Q: The target is a hemerythrin domain-containing protein from Lutibacter, or possibly one domain of it: MGIKRHHSLQEYSKDHYQALSLCLKIQKGFSKGVATERIKKYVDWFYNTHILEHFQLEEKYVFPILGSNHELIIKALDQHKLLLNLFTDTYNIENSLKEIQVQLKSHVRFEERILFNEIQSKANKEELEMIEKFHRVEKFQDNLSDVFWK

The starting design is a 69-residue minibinder: MSRFDELSATFLASLERQDDGYGDALDKLLNAIEDEEIRERVKEIAERYIENGNDDDIDELLELLEDYR

The two are predicted to dock like this:
């Protein structure tokens, strides 16, 4: 039986659901033969409106609980760096999109199954309050201008 | 996120962790699904994941819920 996610981290888990949804949309785009630039346009929107802020909030309020020298934090930060390079690649766009699908899914599962369990076991009350306070509670609104994955 | 998306996210996260909030999360999601066939498929796939731990089942659930909403 896994550990129930502490309510202070539940909004981050909801962010992870949207990230998994992005991975599915990319996969469907390629399987349907959708032009790479259509997929990239949606991924750029998702990156600029959700991924970048999600990573920044984790790095500012969540990851520091274990400290920058903790092996799980080093791994998470390396994964963030890899993913940001993939999201911003302008030279090998098709390959970058395919790699995002794989690496983002793996990263989300590492955070949900390993990293967040360790963080919530170590965090004190004040740290959990800061995590909850500074996650923006804005409702995710999908970009439906080109629903290529349907 | 719509209410359906909130319920789906909570359910999938609890399922991935297989934590003790799973039952409540599933019940709330199922109450939001009007289609009997879709409700049964969600339950069936979730039970298969719990039994086997195959992440393809999580991917299948995500696709099913995305197509339904």
């Amino acid at each position: 039986m896994g550990i129930k996610r502490h309510h202070s981290l539940q909004e981050y888990s909801k962010d992870h659901y949207q990230a998994l949804s992005l991975c599915l949309k990319i996969q469907k785009g390629f399987s349907k033969g959708v032009a790479t630039e259509r997929i990239k346009k949606y991924v750029d929107w998702f990156y600029n409106t959700h991924i970048l802020e999600h990573f920044q909030l984790e790095e500012k309020y969540v990851f520091p609980i274990l400290g920058s020298n903790h092996e799980l934090i080093i791994k998470a930060l390396d994964q963030h760096k890899l993913l940001l390079n993939l999201f911003t690649d302008t030279y090998n766009i098709e390959n970058s999109l395919k790699e995002i699908q794989v690496q983002l899914k793996s990263h989300v599962r590492f955070e949900e199954r390993i990293l967040f369990n360790e963080i919530q076991s170590k965090a004190n009350k004040e740290e959990l309050e800061m995590i909850e306070k500074f996650h923006r509670v804005e409702k995710f609104q999908d970009n439906l201008s080109d629903v290529f994955w349907k | 996120m719509s209410r359906f998306d909130e319920l789906s996210a909570t359910f999938l996260a609890s399922l991935e962790r297989q934590d003790d909030g799973y039952g409540d999360a599933l019940d709330k999601l199922l109450n939001a699904i009007e289609d009997e066939e879709i409700r049964e498929r969600v339950k069936e796939i979730a039970e298969r994941y719990i039994e086997n731990g195959n992440d393809d089942d999580i991917d299948e659930l995500l696709e099913l819920l995305e197509d339904y909403r």

Where do they meet?

A: Binder helices 1 and 4 lie against target helices bearing Y17, L20, L24 and the basic K14, K28, K105, R109 and R113. The loop after binder helix 1 meets the target's N-terminal residues, M1 to R5. All structures and outcomes here are a model's predictions, plausible but unverified by experiment. Each swap is made in the best design so far, the incumbent.

Q: Binder D19, in that loop, rests against target I3 and K4. How does D19->Q compare with the incumbent?

A: It probably underperforms. Glutamine keeps only the K4 contact, and binder Q18 loses its backbone hydrogen bond to target G2. Negative charge may suit this basic stretch.

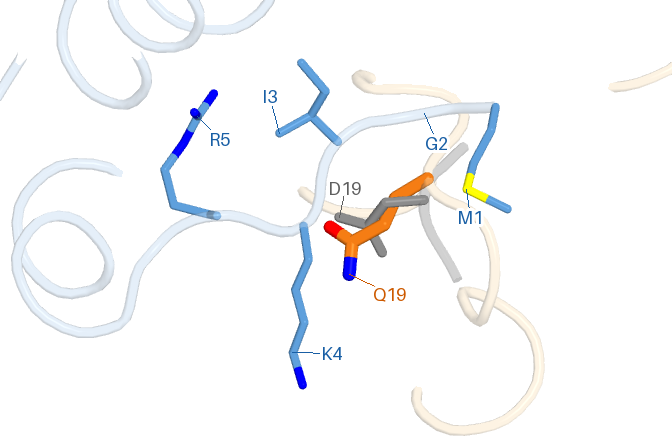
D19->Q beside target M1 to R5, with the old side chain gray, the new one orange and target residues blue. These views use one predicted model apiece and draw its polar contacts as dashes; the text counts only contacts that most of the models share.

Q: Neighbouring D20 grazes target M1, G2 and K4. Would D20->E bind more strongly or more weakly?

A: Neither; the prediction is comparable. E20 contacts target M1 and gains a backbone hydrogen bond to G2 while binder R17 loses one, perhaps an even trade.

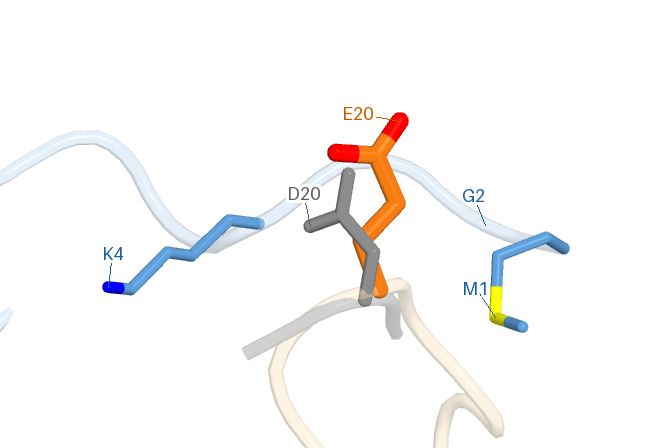
D20->E near target M1, G2 and K4.

Q: On binder helix 4, D59 forms salt bridges with target K105 and R109. Is D59->G favourable?

A: It is predicted to be very unfavourable. Glycine makes no lasting target contact. The lost bridges probably matter, and glycine may also loosen the helix.

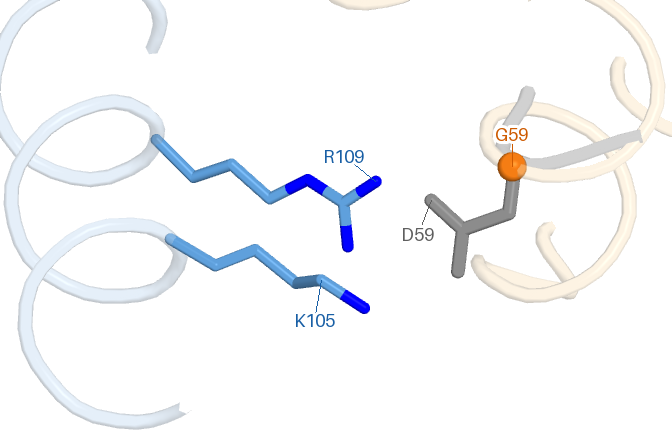
D59->G with target K105 and R109.

Q: One turn earlier, D55 pairs with target R109 and R113. Does D55->E tend to improve or spoil binding?

A: It tends to spoil predicted binding. Both bridges survive, though binder A9 loses contact with target K14. The longer side chain may fit less comfortably.

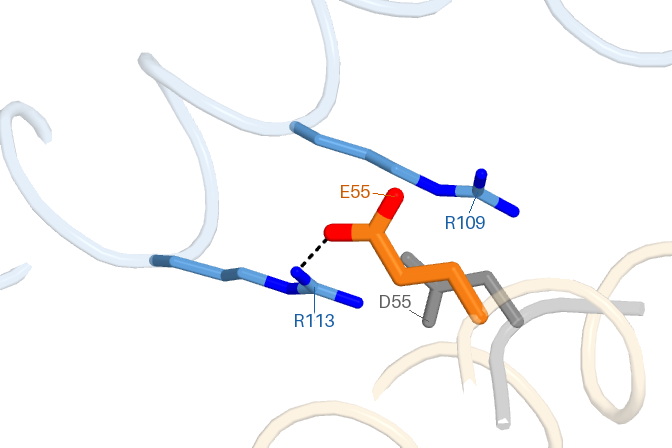
D55->E with target R109 and R113.

Q: On binder helix 1, S8 touches target Y17. Does S8->E strengthen binding?

A: No, modelled binding weakens. Glutamate adds a hydrogen bond to Y17, but binder M1 loses that ring and binder L62 loses target L24. It may disturb the surrounding packing.

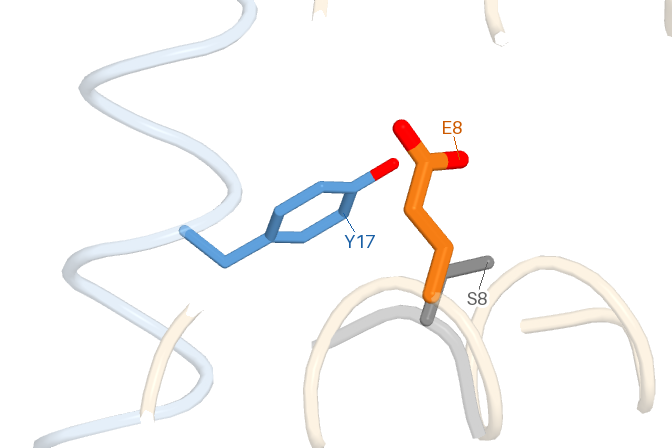
S8->E beside target Y17.

Q: E16, on the same helix, has a salt bridge to target R109. What is expected of E16->W?

A: Probably diminished binding. Tryptophan contacts target L20, V108 and R109, and its backbone hydrogen-bonds to R113. However, binder M1 loses target Q18 and F140, suggesting that the bulky ring shifts the helix.

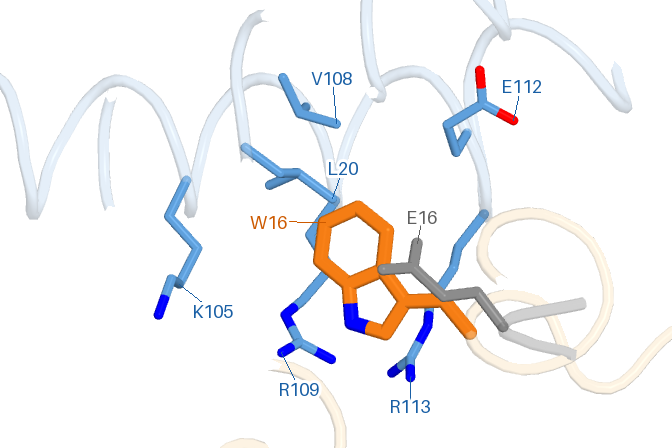
E16->W among target L20, V108, R109 and R113.

Q: Binder L12, in helix 1, leans on target Y17. How does L12->V compare?

A: It probably outperforms the incumbent, and is carried forward. Valine still touches Y17, while binder E16 gains contact with target R109 and a backbone hydrogen bond to R113. Although binder M1 loses Y17 and L62 loses target L24, the smaller residue may seat the helix better.

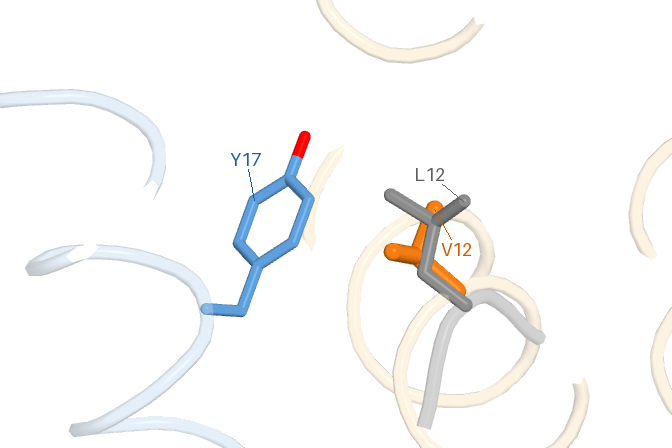
L12->V against target Y17.

Q: Binder R17, ending helix 1, pairs with target E112 but lies against the like-charged R5. Stronger or weaker with R17->D?

A: Weaker, by prediction. Aspartate pairs with R5 but now faces like charge at E112. Binder E16 also loses its backbone bond to target R113, and D55 its bridge to R109. Reversing the charge seems to relocate the repulsion.

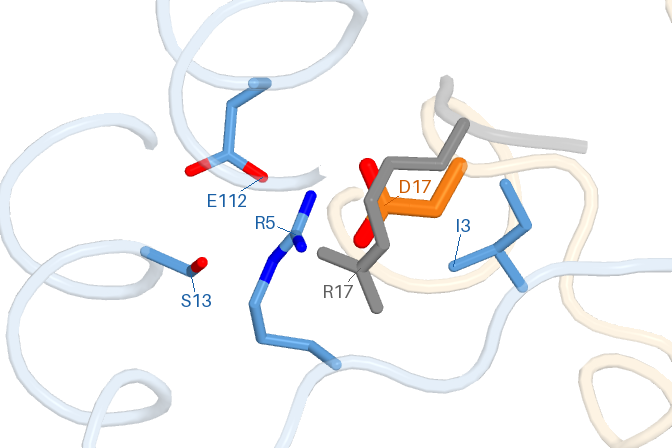
R17->D with target R5 and E112.

Q: On helix 4, E63 touches target L24 and pairs with K28. Is E63->R favourable?

A: It looks unfavourable in the model. Arginine keeps the L24 contact but cannot form a salt bridge with lysine, which likely explains the decline.

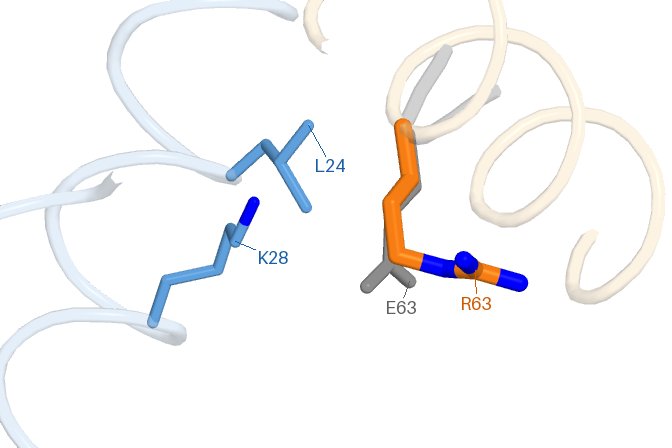
E63->R near target L24 and K28.

Q: Binder D20 now rests on target M1. Does D20->G improve or spoil binding?

A: It is predicted to do neither. Glycine only skims the target's N-terminus, so this side chain appears to contribute little.

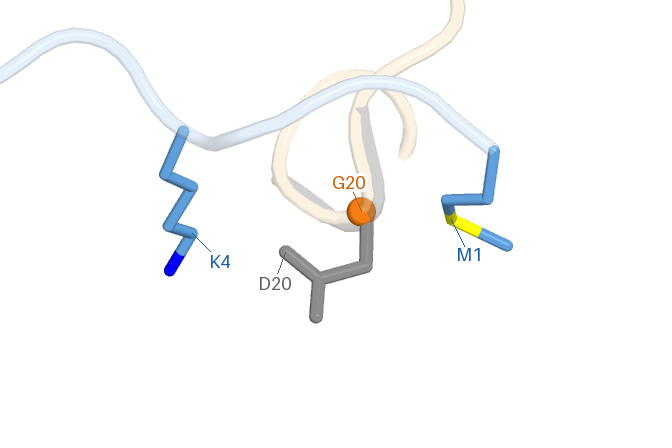
D20->G near target M1 and K4.

Q: Late in helix 4, D67 now just brushes target K28. Does D67->Q strengthen binding?

A: No; predicted binding matches the incumbent's. Glutamine has no persistent target contact, and the aspartate was probably too peripheral to matter.

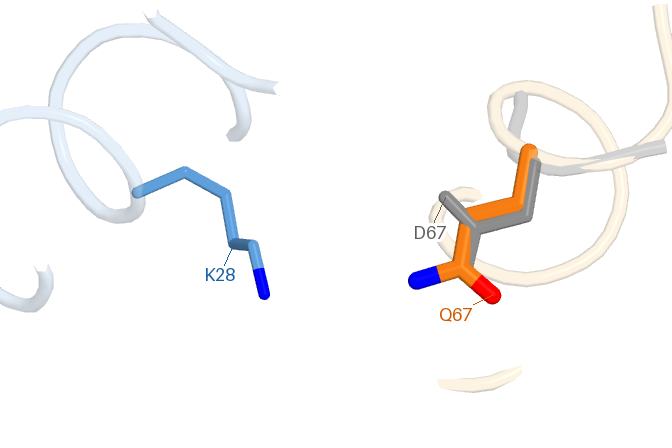
D67->Q near target K28.

Q: In helix 1, A9 nestles against target K14 and Y17. What is expected of A9->L?

A: Probably much diminished binding. Leucine also reaches target Q18, but binder E16 gives up contact with R109 and its backbone bond to R113, and meets Y17 instead. Extra bulk here seems to push the helix out of position.

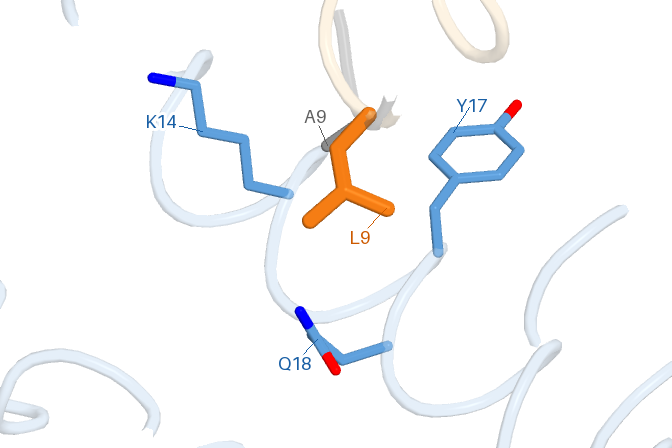
A9->L among target K14, Y17 and Q18.

Q: Back at binder R17, between target R5 and E112, how does R17->K compare?

A: It probably underperforms. Lysine keeps the E112 bridge and adds a backbone bond to target G2, while binder E16 loses some contact with R109. These changes offer no clear explanation, but charge alone seems insufficient.

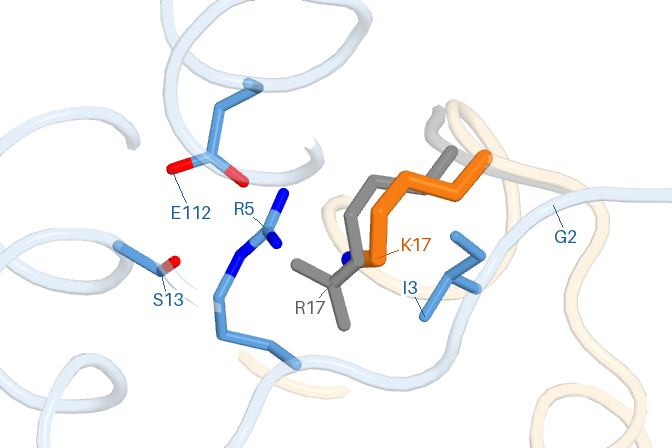
R17->K with target G2, R5 and E112.

Q: Binder E16 now forms salt bridges with both target R109 and R113. Stronger or weaker with E16->L?

A: Stronger, by prediction, so it becomes the incumbent. Leucine gives up the bridges but lies against R109, E112 and R113, retaining the backbone bond to R113. Binder D20 gains a backbone bond to target G2. Leucine may suit the nonpolar stems of these charged residues without tryptophan's bulk.

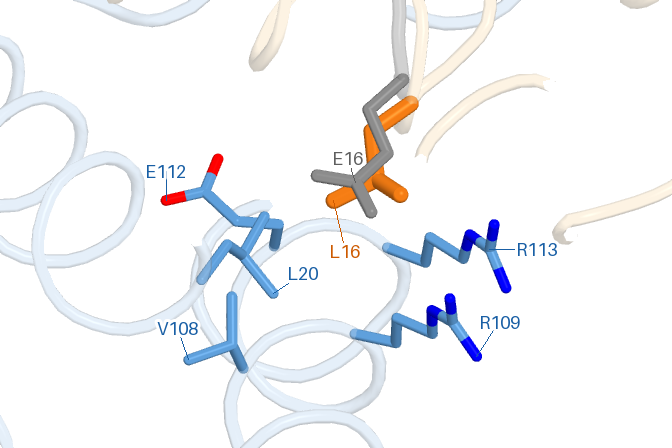
E16->L against target R109, E112 and R113.

Q: Loop residue D19 now lies along target G2, I3 and K4. Is D19->R favourable?

A: It is expected to be very unfavourable. Those contacts remain, but binder D20 loses its bond to target G2, and R17 a hydrogen bond to S13. With neutral glutamine predicted worse and arginine much worse, repulsion from target K4 and R5 is plausible.

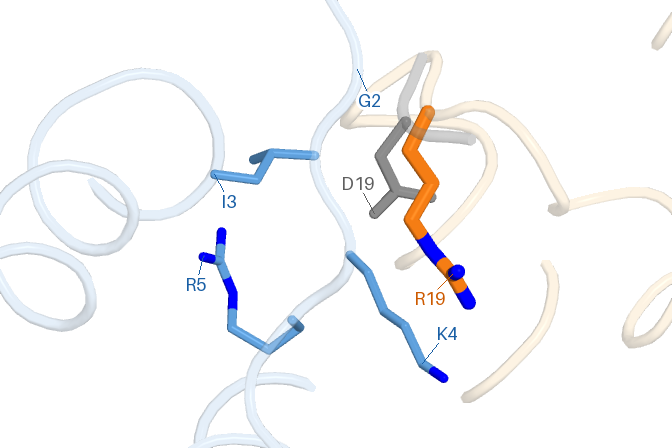
D19->R beside target G2, I3, K4 and R5.

Q: In helix 1, A13 hardly reaches target S13 and E112. Does A13->M improve or spoil binding?

A: It improves predicted binding and is kept. Methionine contacts target S13, H16, Y17, L20 and E112. It apparently fills vacant space, outweighing binder L16's lost contact with E112 and R17's lost bond to S13.

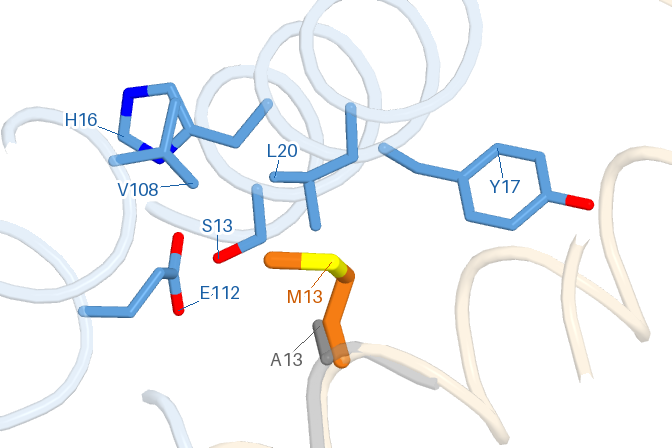
A13->M among target S13, H16, Y17, L20 and E112.

Q: On helix 4, L65 makes glancing contact with target Y17. Does L65->V strengthen binding?

A: No; modelled binding is about the same. Valine is similarly remote from the ring, and binder E66 trades a hydrogen bond with target W149 for one with S21, perhaps another even exchange.

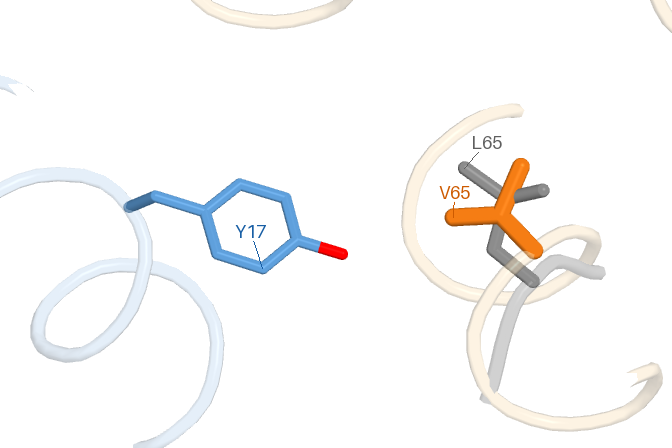
L65->V near target Y17.

Q: Which design is best overall?

A: The one carrying L12->V + A13->M + E16->L, predicted to bind far better than the start, with a confidently modelled interface: MSRFDELSATFVMSLLRQDDGYGDALDKLLNAIEDEEIRERVKEIAERYIENGNDDDIDELLELLEDYR

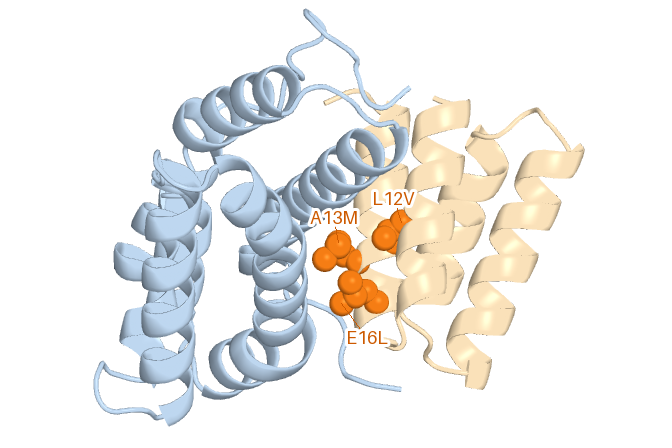
The final complex, target pale blue and binder pale orange, with side chains that differ from the start as orange spheres.

Q: What does this target want from a binder?

A: The predictions favour carefully sized nonpolar residues on binder helix 1: small A9 and compact V12 against target Y17, M13 reaching towards H16 and L20, and L16 along R109 and R113. Around these, they favour acidic binder residues facing the target's basic ones: D19 near K4, D55 at R109 and R113, D59 at K105, and E63 at K28. Binder R17, paired with target E112, fares better than lysine or aspartate.

Binder positions 20, 65 and 67 tolerate the swaps tried. The predictions discourage leucine at 9, tryptophan at 16, glutamate at 8 or 55, glycine at 59, and losing the negative charge at 19 or 63. An added contact appears to help only when the surrounding interface can accommodate it.